The target was an SRPBCC domain-containing protein from Rhodobacterales.

Target sequence: MTDQITPDTIKSERFLAAPPERVFQAWADREQRLEWDVPGNDWVIAEFQQDFREDGIETSRFGPEGDPVAESFGRFLNIDPPHRIVSAGVMRSASTGEVTSATMMTLHLEAEGDGTRLTLIDQSVFLGKGETADMRRHGWEEILDKLTRYIEQEGDE

Starting nanobody, numbered sequentially along its chain: QVQLVESGGGLVQSGDSLRLSCTASGRSISFLSMGWYRQAPGKRRELVADIFLSGSTNYADSVKGRFTISRDNTKDTVYLQMNSLKPEDTAVYYCNAIDEERFEFYWGKGTQVTVSS

Co-folded model of the target and the binder:
Amino acid sequence: MTDQITPDTIKSERFLAAPPERVFQAWADREQRLEWDVPGNDWVIAEFQQDFREDGIETSRFGPEGDPVAESFGRFLNIDPPHRIVSAGVMRSASTGEVTSATMMTLHLEAEGDGTRLTLIDQSVFLGKGETADMRRHGWEEILDKLTRYIEQEGDE
Amino acid sequence: QVQLVESGGGLVQSGDSLRLSCTASGRSISFLSMGWYRQAPGKRRELVADIFLSGSTNYADSVKGRFTISRDNTKDTVYLQMNSLKPEDTAVYYCNAIDEERFEFYWGKGTQVTVSS
């Protein structure tokens, strides 16, 4: 067990073949979030509640089906459709209830040609309770790959 | 400790209406965002409706236009008005609460709704 506190900034970038309004909707629409917003192919969102407005809350409980491992609790600090979402909150272990990290997340969507350049910035402190920056980085890469597939497959319809 | 008690479930026919109630104790619902989930046999628990402290609401696509969530803070009660019920609405309905100050979740024990064809 480590109790070391580790700050880190994770920055990820994607190009998506859809306009910013469509990409923004994938984040703002609760039903759409359920389709892509977990890492990997065998994790699910067990509960998701979203008050999509500045000062509104967003919560997610997720992990393998029937065995959630994490709970996020966040609040929207700034929403500028269709270009920006800023939120801040904590992650908790579903098994222990302990806070494992605190995070400010910034999503930025910029039109580029007929698509979108997505930038995600995750500024966190990891509290030495088993969650690490490398786990968070890997999770975001998988989630953003799923988002890209979700948007680009649905766009073919 | 917050406790949630659902009531109003029962057996009804397709096309009927029901109103579910969820009464909170241990905390005024003026501090709680409230909602309803449901679980049919062999299925995952799914959101039906939320009502947040802000007054904003969310509904599952399958119930939009038929179900309405509302709250009465003076009675510490949240309601789910269910109109035009279908056999597919058959499930155990669970009340849920989020304490937005404490980031704590609470669940009721559920009430059965059965809709016959």

All structures and binding effects described here were predicted by computation, and none was measured in an experiment.

## Variant 1: D50Y

Under D50Y, the predicted affinity rose above that of the starting nanobody. The aspartate, in CDR2, had formed a hydrogen bond with target Q49. Tyrosine rested against that glutamine instead, while binder Y37, in the framework, gained a hydrogen bond to it. The ring probably helped by covering Q49 without leaving it short of a polar partner. This variant became the template, the design on which further mutations were made.

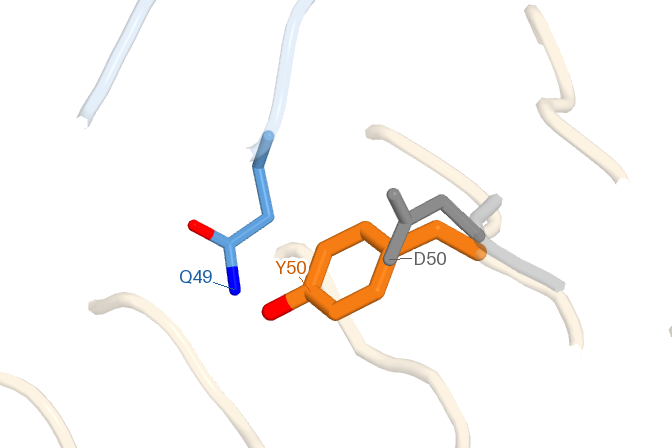
D50Y beside target Q49, with the old side chain in gray, the new one in orange and the target residue in blue. These views use one predicted model apiece and draw its polar contacts as dashes; the text follows the consensus of the predictions, so the two can differ.

## Variant 2: S56N and F105W

With S56N and F105W made together, recognition of the target was predicted to improve. In CDR2, asparagine kept the serine's hydrogen bond to target D51. In CDR3, phenylalanine had leaned on target T59, whereas the larger tryptophan also reached E47, Q49 and F73. Backbone hydrogen bonds appeared between binder E100 and target R75, and between binder R102 and target R92. The broader ring was a plausible source of the gain, although neither mutation was tested alone. Both were carried forward.

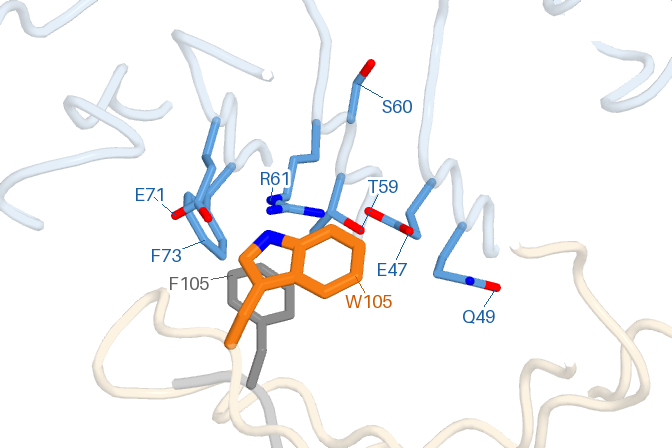
F105W among target E47, Q49, T59, F73 and their neighbors.

## Variant 3: N96D

N96D counted as a gain in modelled binding. In the template, this CDR3 asparagine had no steady contact with the target, and aspartate placed a negative charge near target E47, which would ordinarily be unfavorable.

The benefit may have been indirect. Binder W105 gained a hydrogen bond to target E47 and contact with S60, and binder Y37 gained a hydrogen bond to target R30. In exchange, binder I98 and W107 parted from target Q49 and E47, respectively. The mutation joined the template.

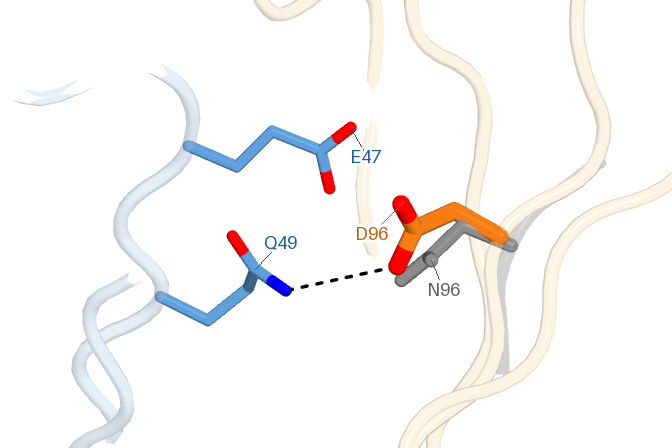
N96D near target E47 and Q49.

## Variant 4: R102F

Given R102F, the nanobody was expected to bind about as well as the template. This CDR3 position held target R92 through a backbone hydrogen bond, which phenylalanine preserved. A main-chain bond needs no particular side-chain group, which probably explained why a charge could be traded for a ring. The template was retained.

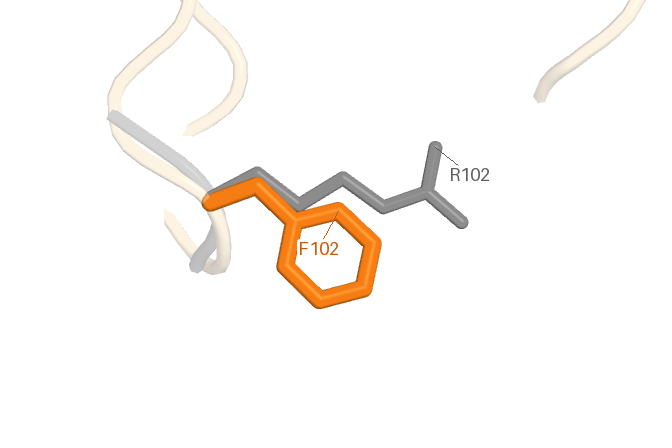
R102F, with no target residue near enough to be drawn.

## Variant 5: N56E

Set against the template, N56E was computed to be roughly equivalent. The asparagine's hydrogen bond to target D51 gave way to simple contact between glutamate and that residue. Elsewhere, binder I98 reached target F73, and binder R44 left target V44. The hydrogen bond at position 56 thus appeared dispensable, but glutamate offered no advantage and was not adopted.

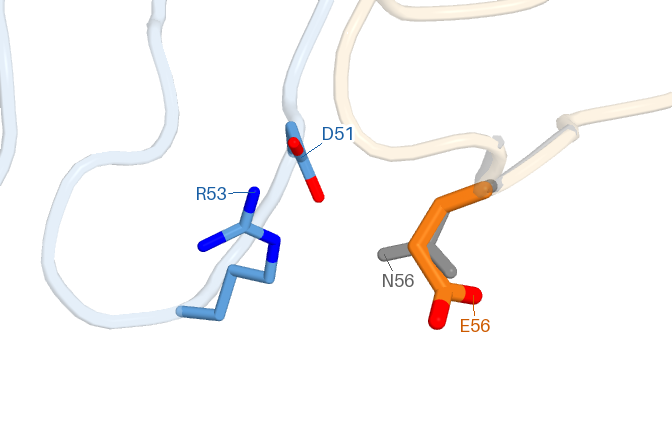
N56E beside target D51 and R53.

## Variant 6: S54G

S54G did essentially nothing to predicted binding. The CDR2 serine had formed a hydrogen bond with target D51 and lain against R53. Glycine, lacking a side chain, lost the bond and only grazed R53. As at position 56, a polar link to target D51 seemed to contribute little by itself. The template kept its serine.

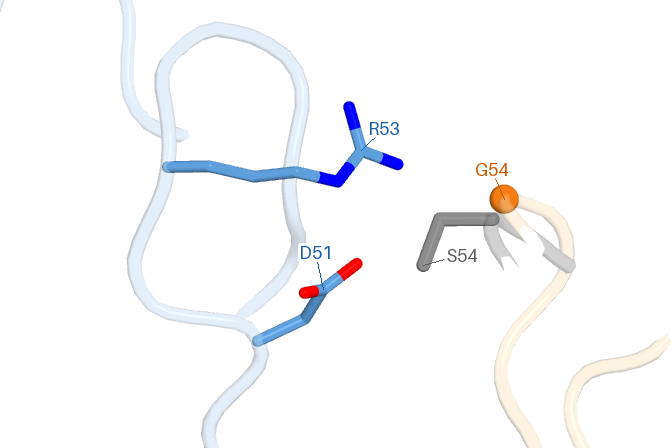
S54G beside target D51 and R53.

## Variant 7: F103Y and W105F

Under F103Y and W105F, both in CDR3, the predicted affinity fell sharply. Tyrosine at 103 retained contact with target F73 and V90 and the backbone bond to R92, but no longer touched G74. Phenylalanine at 105 covered much the same surface as tryptophan, except that both the contact and the hydrogen bond with target E47 disappeared. Binder E100 also lost its backbone bond to target R75.

Phenylalanine has no ring NH to donate a hydrogen bond, which made W105F a reasonable suspect, though the added hydroxyl at 103 could not be cleared. Neither mutation was kept.

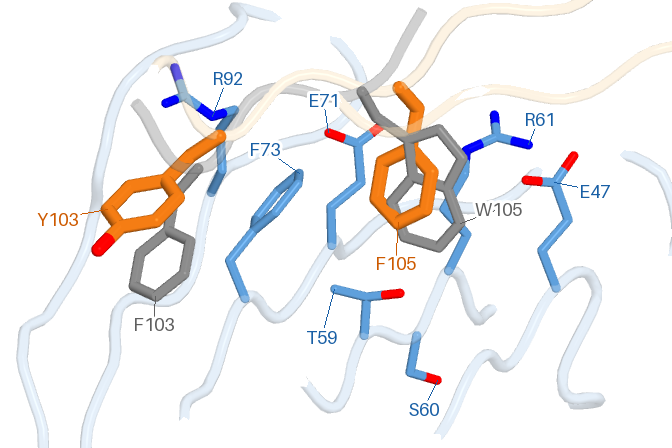
F103Y and W105F with target residues including E47, T59, F73 and R92.

## Variant 8: Y50Q and D96Y

When Y50Q and D96Y were made, modelled recognition deteriorated greatly. Glutamine at 50 stayed against target Q49 and added a hydrogen bond to the backbone of target F48. Tyrosine at 96 removed the negative charge near target E47 and also met Q49. However, binder Y37 no longer nestled against Q49, binder R102 lost its backbone bond to target R92, and binder F103 left target G74.

A bulky ring at 96 may have crowded the site, or the ring at 50 may have been missed. The paired change could not distinguish these explanations, and the template stood.

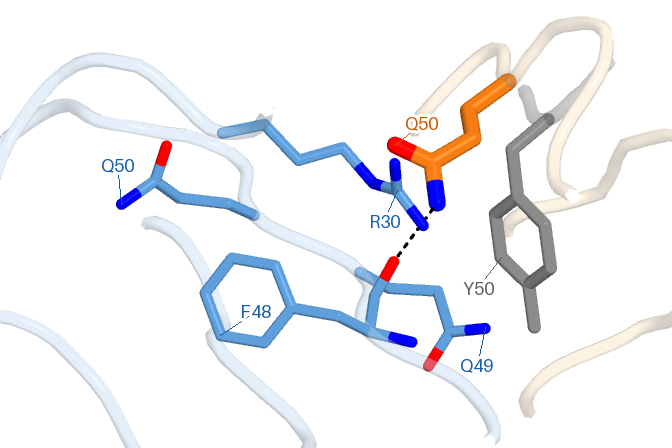
Y50Q among target R30, F48, Q49 and Q50.

## Variant 9: R102Y

R102Y was neutral for predicted binding. Tyrosine made the same backbone hydrogen bond to target R92 as arginine had, and no other contact changed. Together with R102F, this suggested that the position served mainly through its backbone. Arginine remained in the template.

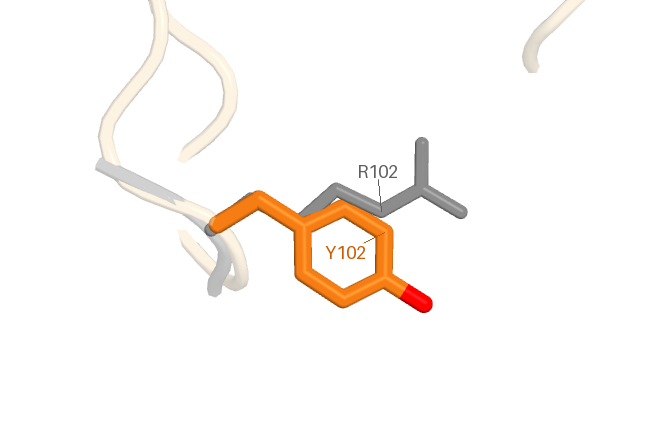
R102Y, shown without target residues because none lay close enough.

## Variant 10: N56R and W105F

Given N56R and W105F, the nanobody was expected to bind far more weakly than the template. Arginine replaced the hydrogen bond to target D51 with a salt bridge, but also pressed against the like-charged target R53, from which binder S54 withdrew. Phenylalanine at 105 again gave up target E47.

Repulsion may have offset the new salt bridge, while the recurrence of W105F in a large decline strengthened the suspicion that tryptophan mattered. Both mutations were discarded.

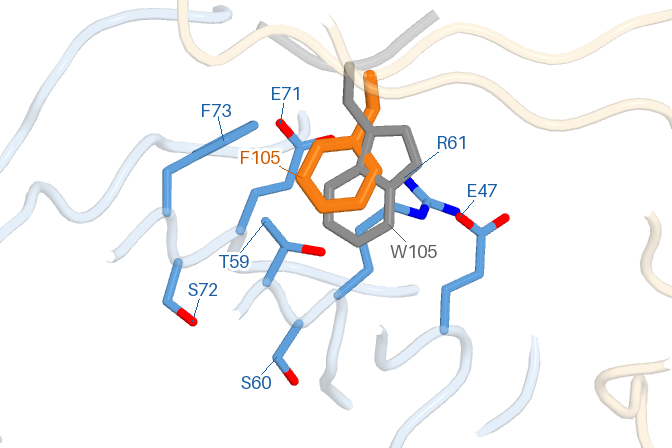
W105F with target E47, T59, R61, F73 and nearby residues.

## Variant 11: F52I

Compared with the template, F52I was a much weaker binder in the prediction. The CDR2 phenylalanine had spread across target Q49, Q50, D51 and I57, whereas isoleucine reached only D51. The disturbance extended to the framework, where binder Y37 lost its hydrogen bond to target R30 and its close fit against Q49, and binder L47 parted from R30.

Because this mutation was made alone, the loss could be assigned to position 52. A branched aliphatic side chain, although hydrophobic, apparently could not replace a flat ring on these target strands. Phenylalanine stayed.

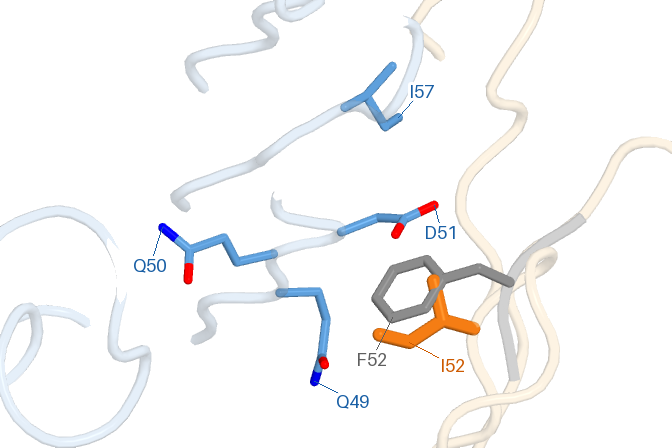
F52I against target Q49, Q50, D51 and I57.

## Variant 12: R102P and W105F

The effect of R102P with W105F was to reduce computed binding severely. Proline, which lacks a backbone NH and restricts loop shape, lost the hydrogen bond to target R92, and phenylalanine at 105 lost target E47 and S60. Binder F103 shifted from target G74 and V90 toward I57, and the backbone bond from binder E100 to target R75 broke.

A new salt bridge between binder E104 and target R92 evidently did not compensate. Either mutation could have unsettled CDR3, and neither was carried forward.

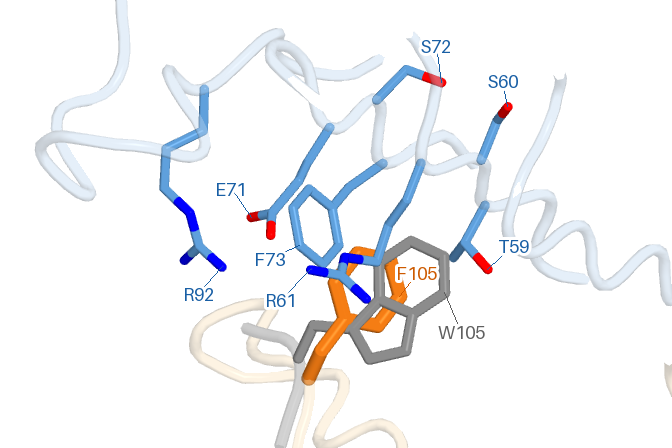
W105F with target residues including T59, R61, E71, F73 and R92.

## Variant 13: I98L

Under I98L, the predicted affinity moved downward. Leucine kept this CDR3 position's contacts with target I57 and T59 and added F73, while binder F103 lost target G74. The contacts did not clearly explain the decline, although moving the side chain's branch point may have altered the fit of the loop. The template kept isoleucine.

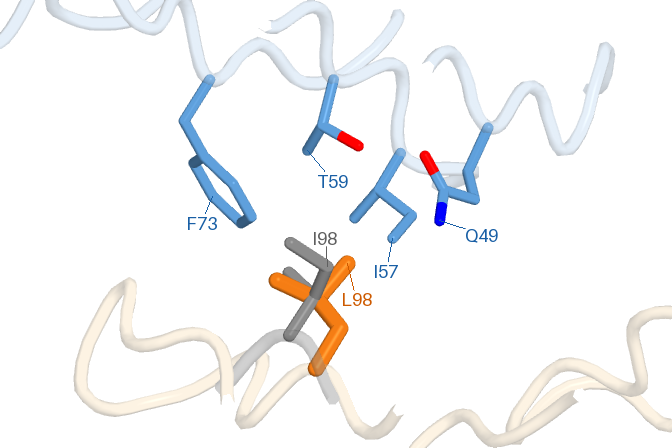
I98L among target Q49, I57, T59 and F73.

## Variant 14: I98L and E104L

With I98L and E104L combined, recognition was predicted to be poorer than the template's. Leucine at 98 again added target F73. Position 104, also in CDR3, only brushed target F73 and R92, whether it held glutamate or leucine. Binder R45 gained contact with target E47, and binder W105 lost target E71. The result resembled that of I98L alone, so a hydrophobic residue at 104 offered no apparent rescue. The pair was set aside.

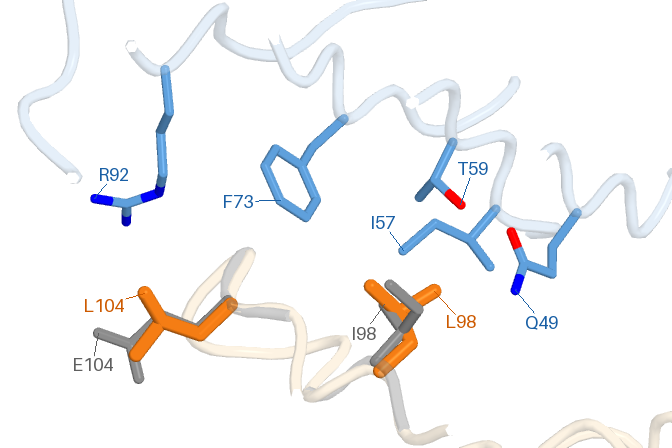
I98L and E104L with target Q49, I57, T59, F73 and R92.

## Variant 15: E100K and W105Y

E100K with W105Y amounted to a heavy loss in predicted binding. The variant could not be placed reliably on the target, so its contacts were unknown. In the template, binder E100 had touched target I57 and formed a salt bridge with R75, a residue that lysine would be expected to repel. Tyrosine at 105 might also have failed to match the tryptophan's reach to target E47. Both explanations remained conjecture, and the template was unchanged.

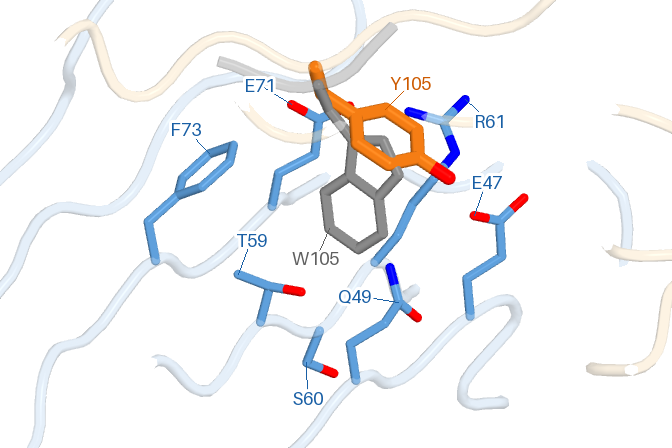
W105Y, with the variant laid onto the template's pose, near target E47, T59, F73 and their neighbors.

## What the predictions favored

The best design was variant 3, which carried D50Y, S56N, N96D and F105W. It was predicted to bind far better than the starting nanobody, and its interface was modelled with confidence.

Final sequence: QVQLVESGGGLVQSGDSLRLSCTASGRSISFLSMGWYRQAPGKRRELVAYIFLSGNTNYADSVKGRFTISRDNTKDTVYLQMNSLKPEDTAVYYCDAIDEERFEWYWGKGTQVTVSS

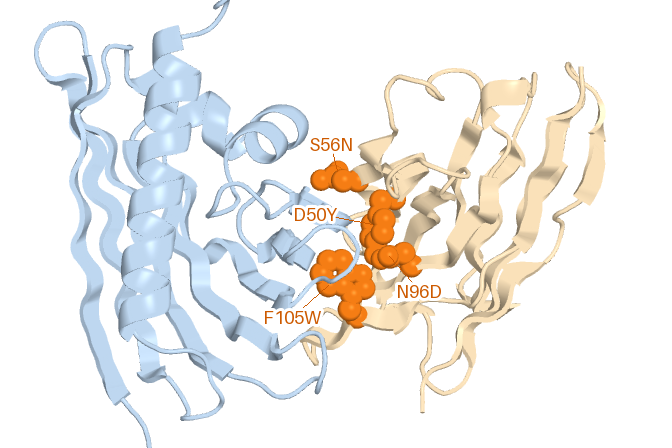
The whole final complex, with the target in pale blue, the binder in pale orange and the side chains that differ from the start as orange spheres.

The predictions favored aromatic side chains laid across the target's strands. Binder Y50 and F52 covered the region around target Q49, and binder F103 met target F73, G74 and V90. Binder W105 spanned target T59, R61 and F73 while donating a hydrogen bond to E47. Aspartate was preferred to asparagine at binder position 96, despite the nearby like charge, and isoleucine to leucine at 98. Binder Y37 and the salt bridges from binder R44, R45 and E100 to target E65, E47 and R75 also formed part of the interface, though none was tested in isolation.

Binder positions 54, 56 and 102 tolerated the single substitutions tried, without benefit. The clearest change to avoid was replacing the ring at 52 with isoleucine. Every variant that gave up tryptophan at 105 also fared much worse, although each carried a second mutation. Y50Q, N56R, D96Y, E100K, R102P and F103Y appeared only in unfavorable pairs and remained suspect. Overall, the models favored a binder with broad rings at 50, 52 and 105 and a CDR3 backbone able to form hydrogen bonds with target R75 and R92.